Design review of a minibinder against a DUF1827 family protein from Bacilli

Target sequence: MKLVNVTNSYKQLVNKQLENTDAYFVKVYSAGNTTAVYSEAAHHVEVLIMNKNRRIRPTEVKEILAKLLKRLPKEAYDPDEISIIELNHVTEVSVPLKVSLMEN

Starting binder sequence: MKLSKALELALSIAEDFGFDEDTDYDIDIYREGNKYIISIKGDGILIIFEFDEDDEDVPEYEIYFN

Predicted complex (target, then binder):
């Protein structure tokens, strides 16, 4: 998928996020070799972040999350409850929400 | 059509307006019932598509220049 710049091994994870999520809003962000897939569901936000050539550094995750989470009210989540899991060069971020996004 | 197919078609159409492999882009996808609204923004261009999950026809879309 040329505009998402993903390797074959991560392509399936991106497509799974796009096809099998209960999300009401999905954003695909691509810049250079980095792709992030952000999804909003009723009670959580999930972000998958990958880089074509290397593992994503923790500081890079923080910068990408700061950009992507700006669309949420700051009251909607607690930064201390964000969980980050790295699996096979994909960084998976889960953001529990205090309020349902369906009300928007 | 499935969301992955809709996105692929939207990206293919975007190429006709100058998007390529080197374009940094921002894609927003909204679900509303059986419809997908796909917004592709980059390089001073915004294209907004509407797809129906149950329809395989060519999507309606609007293009905006900045």
């Amino acid at each position: 998928m040329k505009l998402v710049n993903v390797t074959n091994s991560y392509k399936q994870l991106v497509n799974k996020q796009l096809e099998n999520t209960d999300a009401y809003f999905v954003k695909v962000y691509s810049a250079g070799n980095t792709t992030a897939v952000y999804s909003e569901a009723a009670h959580h936000v999930e972000v998958l972040i990958m880089n074509k050539n290397r593992r994503i550094r923790p500081t890079e995750v923080k910068e990408i999350l700061a950009k992507l989470l700006k669309r949420l009210p700051k009251e909607a989540y607690d930064p201390d409850e964000i969980s980050i899991i790295e699996l096979n060069h994909v960084t998976e971020v889960s953001v529990p929400l205090k309020v349902s996004l369906m009300e928007n | 059509m499935k969301l992955s197919k809709a996105l692929e078609l939207a990206l293919s159409i975007a190429e006709d307006f100058g998007f390529d492999e080197d374009t940094d882009y921002d894609i927003d996808i909204y679900r509303e019932g059986n419809k997908y609204i796909i917004s592709i923004k980059g390089d001073g261009i915004l294209i907004i598509f509407e797809f129906d999950e149950d329809d395989e026809d060519v999507p309606e879309y609007e293009i905006y220049f900045n």

All structures and binding outcomes described here were predicted by computation, and none was measured in an experiment.

The first mutant, S4N/I27Y, had weaker predicted binding than the starting design, which remained the parent. Binder S4, in the first helix, had hydrogen-bonded to target E19, while I27, in the first strand, had paired its backbone with target V28 and packed against it. The mutant could not be placed reliably on the target. A bulky tyrosine may have crowded the paired strands, though neither mutation was tested alone.

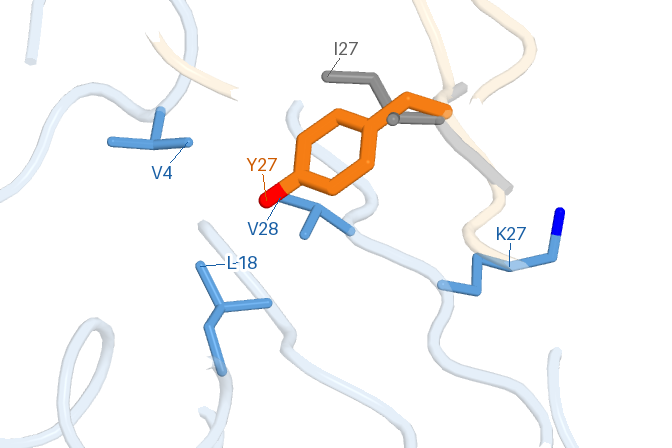
Binder I27Y overlaid on the parent's pose near target V4, L18, K27 and V28, with the old side chain gray, the new one orange and target residues blue. Dashes in these pictures mark polar contacts in a single prediction; the description keeps to bonds found in a majority of the models.

With Y25K/I27V, predicted affinity fell. In the parent, these strand residues had made backbone hydrogen bonds and side-chain contacts with target S30 and V28, respectively. No dependable bound structure emerged, so any cost of losing the ring or shortening the isoleucine could not be traced.

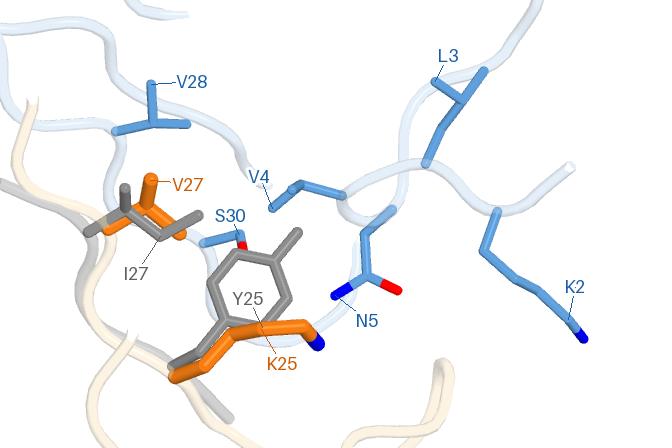
Binder Y25K/I27V with target K2, L3, V4, N5, V28 and S30.

D24A/D28P weakened predicted binding and left the binder's position uncertain. Loop residue D24 had rested against target A31, and strand residue D28 had packed on target F25 and formed a salt bridge with K27. Proline removes that charge and fits poorly in a regular strand, either of which could have contributed.

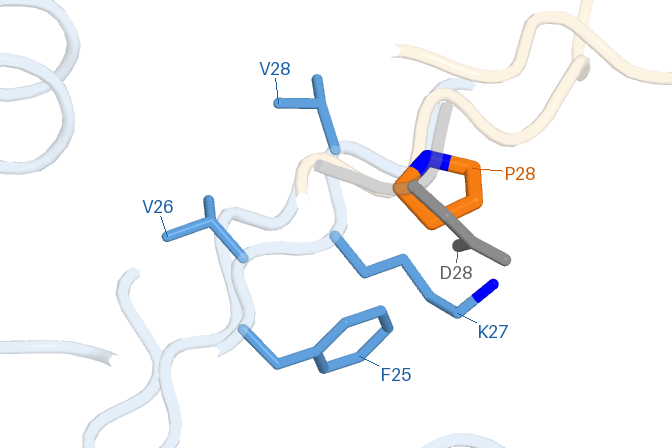
Binder D28P overlaid on the parent's pose beside target F25, V26, K27 and V28.

Predicted affinity rose with L7F/I27V, which became the parent. In the binder's helix, L7 had only grazed target L18, whereas F7 packed against V14, L18 and V28. Binder V27 kept the backbone bond to target V28 but lost the packing there, and binder E8 gained a hydrogen bond to target N15. The ring plausibly filled hydrophobic space between the target's helix and strand, although its effect was not separated from the valine's.

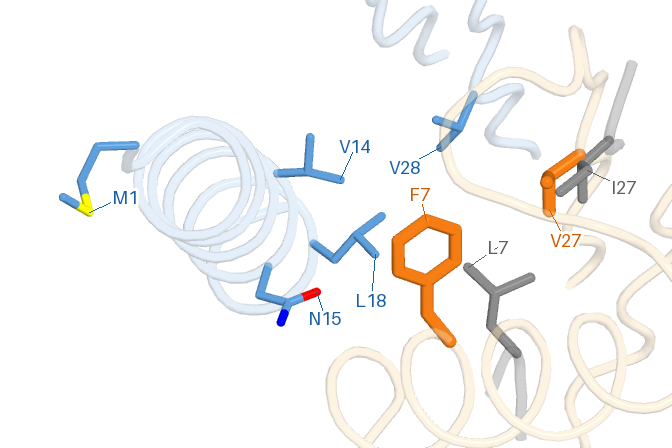
Binder L7F/I27V with target M1, V14, N15, L18 and V28.

Y25H strengthened predicted binding and was carried forward. Histidine kept the tyrosine's backbone pairing and packing with target S30, and also packed against and hydrogen-bonded to target Y10. Its compact polar ring seemed to suit this neighboring tyrosine. Binder F7 and E21 now touched Y10 too, and D22 formed a salt bridge with target K52. In exchange, the binder lost S4's hydrogen bond to target E19, F7's packing on V28 and D26's packing on K27.

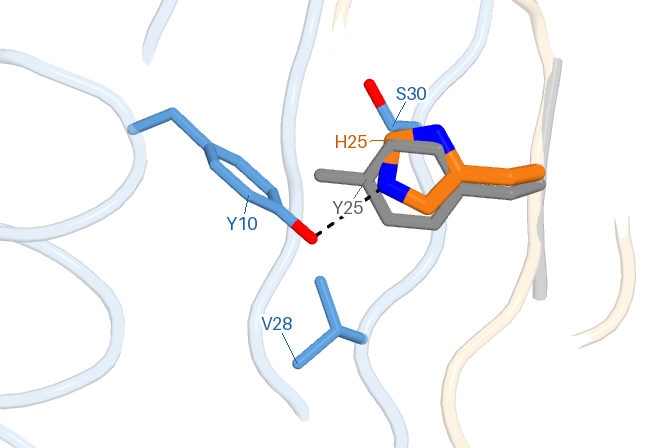
Binder Y25H with target Y10, V28 and S30.

For T23S/D26E, predicted affinity rose, and both mutations entered the parent. Binder loop position 23 only brushed target S30 before and after. On the strand, E26 preserved the aspartate's salt bridge with target K27 and added packing on Y29, suggesting that the longer acid could reach both. Its share of the gain was not isolated. Binder R31 lost its backbone bond to target Y24.

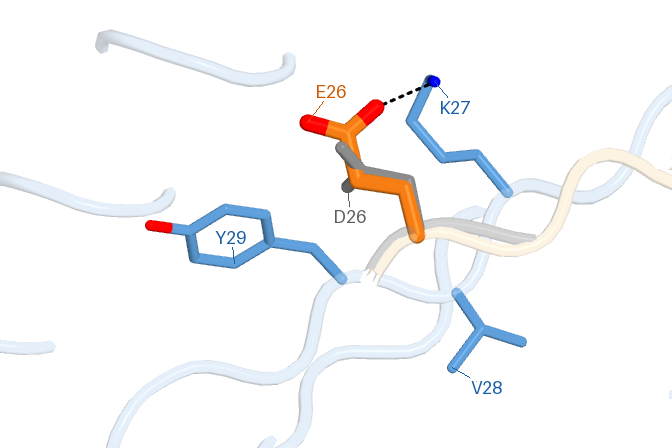
Binder D26E with target K27, V28 and Y29.

L3F/P59S lowered predicted affinity and was dropped. Binder F3 packed on target L18 as the leucine had, but F7 lost its own contact with L18, so the two rings may have competed for space. Binder loop position 59 had no lasting target contact with either residue, although replacing proline could affect the fold. Binder R31 regained contact with target Y24.

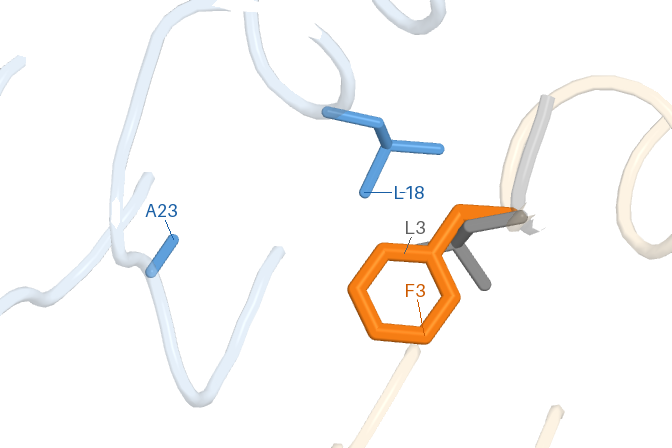
Binder L3F with target L18 and A23.

Predicted binding was weaker for S4Y/D24P. Binder Y4 lay against target N15, as S4 now did in the parent. D24 had packed on target A31 and hydrogen-bonded to the backbone of G32, whereas P24 only skimmed S30 and A31. Losing this polar anchor was a plausible cause, and the return of binder R31's bond to target Y24 did not offset the change.

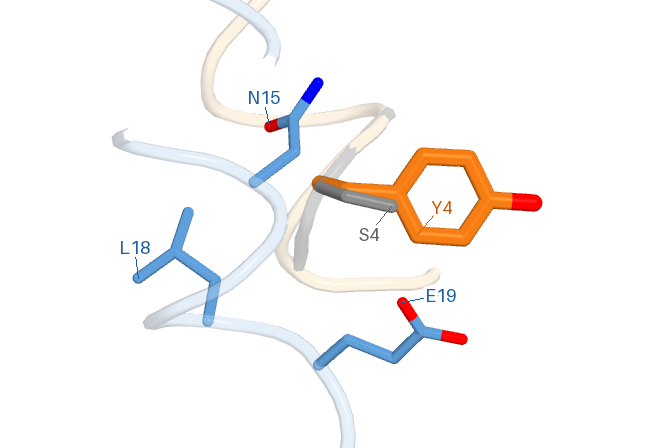
Binder S4Y with target N15, L18 and E19.

L11M/H25K reduced predicted affinity. Binder helix position 11 shifted its packing from target K11 to Y10. K25 retained the backbone bond to target S30 and contact with Y10, but lacked the histidine's hydrogen bond to Y10 and its packing on S30. A flexible lysine probably fitted here less well than the small ring, though the methionine may also have mattered.

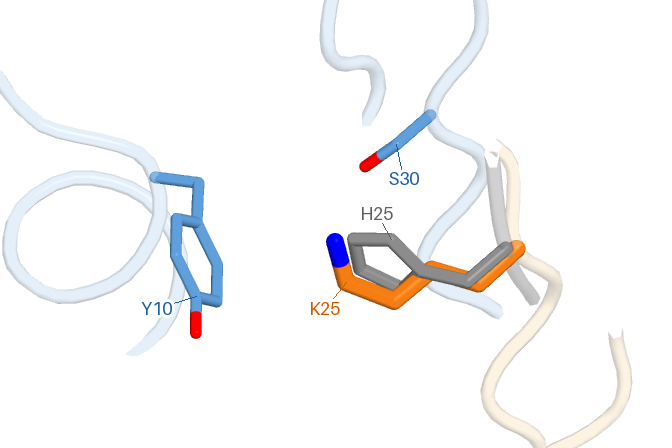
Binder H25K with target Y10 and S30.

S4K left predicted affinity essentially unchanged, and the parent was kept. The binder's lysine maintained the serine's contact with target N15 and reached E19 to pack and form a salt bridge, while binder R31 again bonded to target Y24. The charge pair may have gained little more than it cost to shed water and restrain a long side chain.

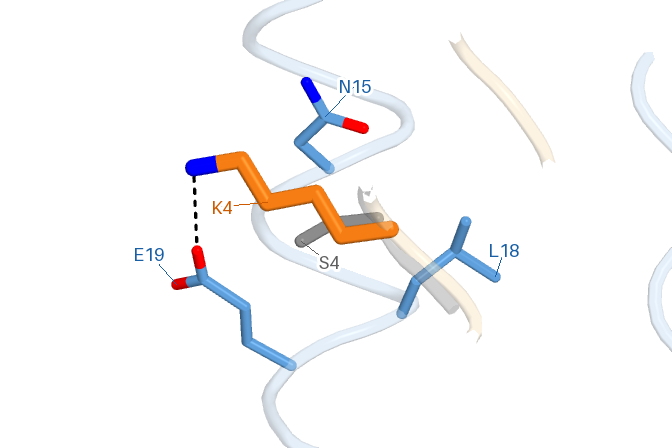
Binder S4K with target N15, L18 and E19.

Predicted binding was about the same with K2E, which was not retained. Neither residue at this binder loop position made persistent contact with the target, consistent with the charge reversal having little effect.

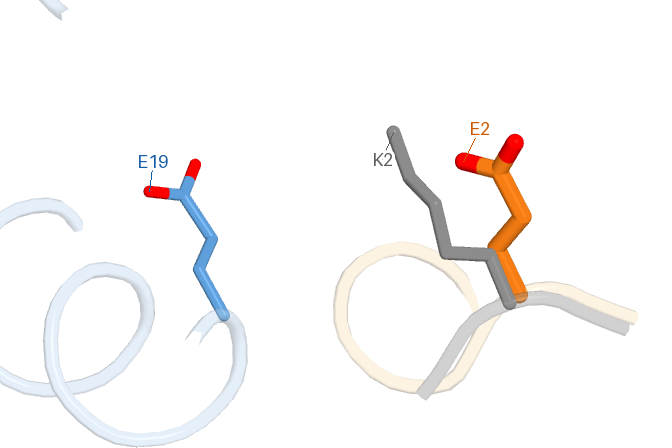
Binder K2E with target E19.

With D28P/Y61F, predicted affinity fell sharply, and no trustworthy complex was obtained. Binder Y61, in the fourth strand, had made no regular target contact, whereas D28 had engaged target F25 and K27. Both mutants containing D28P had lost a defined binding position, pointing to strand distortion or the missing salt bridge without isolating either.

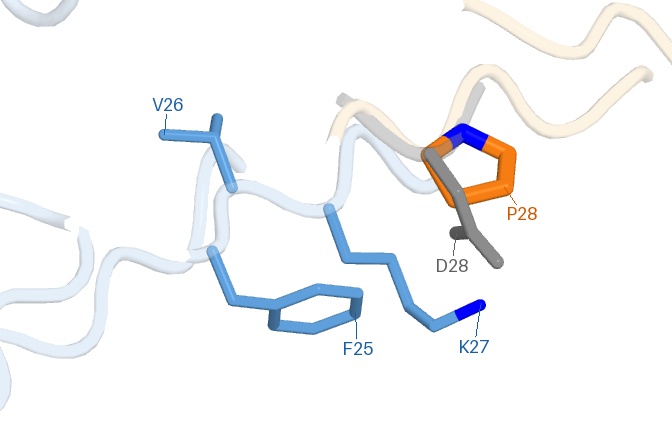
Binder D28P overlaid on the parent's pose beside target F25, V26 and K27.

S4K/Y61R made no appreciable difference to predicted binding and was set aside. Binder K4 touched target N15 like the serine, this time without bridging to E19, and position 61 still had no stable target contact. Binder R31 bonded to and packed on target Y24, a contact that had now returned repeatedly without any predicted gain.

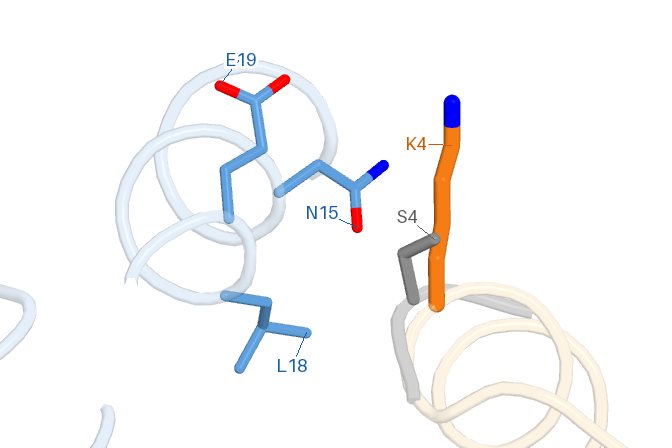
Binder S4K with target N15, L18 and E19.

Predicted binding was much weaker for F7T/Y30W. Binder F7 had spanned target Y10, V14 and L18, but the small, polar threonine reached only L18. On the binder strand, W30 packed on target F25 as the tyrosine had. Binder S4, L11 and H25 also lost their packing on target N15, K11 and Y10, respectively. Removing the phenylalanine probably loosened the fit along the target helix, though a cost from tryptophan could not be excluded.

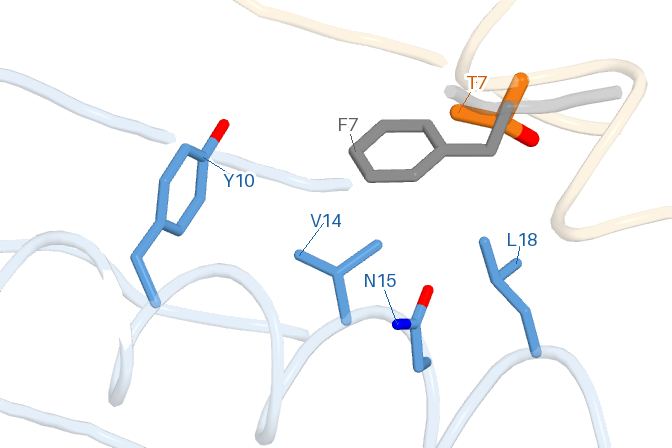
Binder F7T with target Y10, V14, N15 and L18.

D24S/D28E lowered predicted affinity. Binder S24 made only glancing contact with target S30, A31 and G32, without the aspartate's hydrogen bond to G32. E28 kept the contact with target F25 and the salt bridge with K27, and both it and E26 now packed on K27. Binder I29 lost its packing on target V26. That loss or the missing loop anchor may have outweighed the added contact.

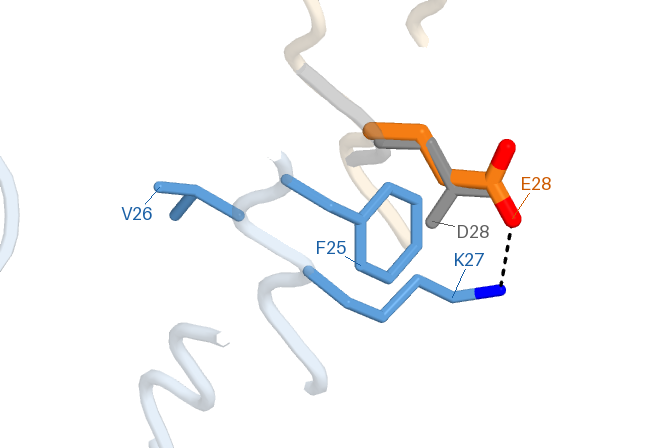
Binder D28E with target F25, V26 and K27.

V27W/I29V produced a large fall in predicted affinity. Both binder residues kept their backbone pairing, and W27 packed on target V28 as the valine did in the parent. The shorter V29 still touched target L18 but no longer packed on V26, while binder E21 and H25 lost their packing on target Y10. As suspected for tyrosine, a large ring at 27 may have crowded the interface, here compounded by less bulk at 29.

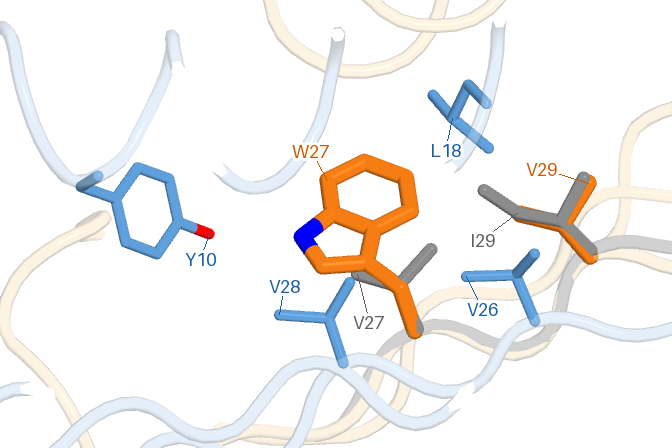
Binder V27W/I29V with target Y10, L18, V26 and V28.

The best design overall carried L7F/T23S/Y25H/D26E/I27V. Its interface was modelled with confidence, and its predicted binding was far stronger than that of the starting design.

Final binder sequence: MKLSKAFELALSIAEDFGFDEDSDHEVDIYREGNKYIISIKGDGILIIFEFDEDDEDVPEYEIYFN

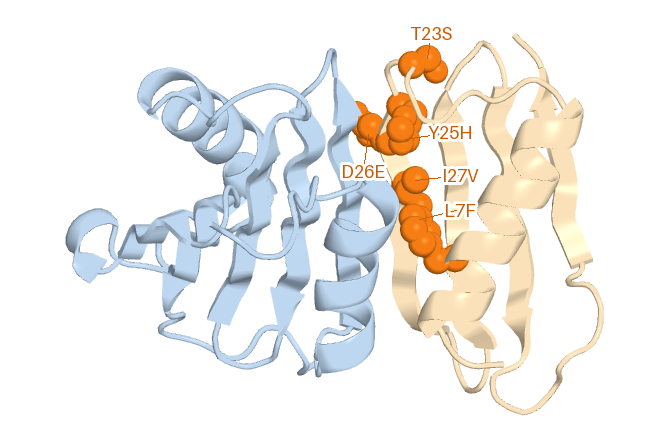
The whole final complex, with the target pale blue, the binder pale orange and side chains that differ from the start shown as orange spheres.

The predictions favored a binder that paired a strand with the target's edge and covered the neighboring helix. Binder positions 25, 27 and 29 supplied backbone hydrogen bonds to target S30, V28 and V26. The preferred side chains were histidine at 25 to engage target Y10, a modest branched residue at 27, and isoleucine at 29 to reach L18 and V26. On the strand's other face, the acids E26 and D28 flanked target K27, with binder Y30 against target F25.

In the binder's helix, the predictions favored phenylalanine at 7 across target Y10, V14 and L18, supported by leucines at 3 and 11 and by E8 bonding to target N15. In the loop, they favored D24 holding the target's G32 backbone, with D22 near target K52. Mutants with proline at 24 or 28, large rings at 3 or 27, lysine at 25 or a small polar residue at 7 all had weaker predicted binding, although each carried a second mutation. The charge changes tried at binder positions 2, 4 and 61 offered no predicted benefit.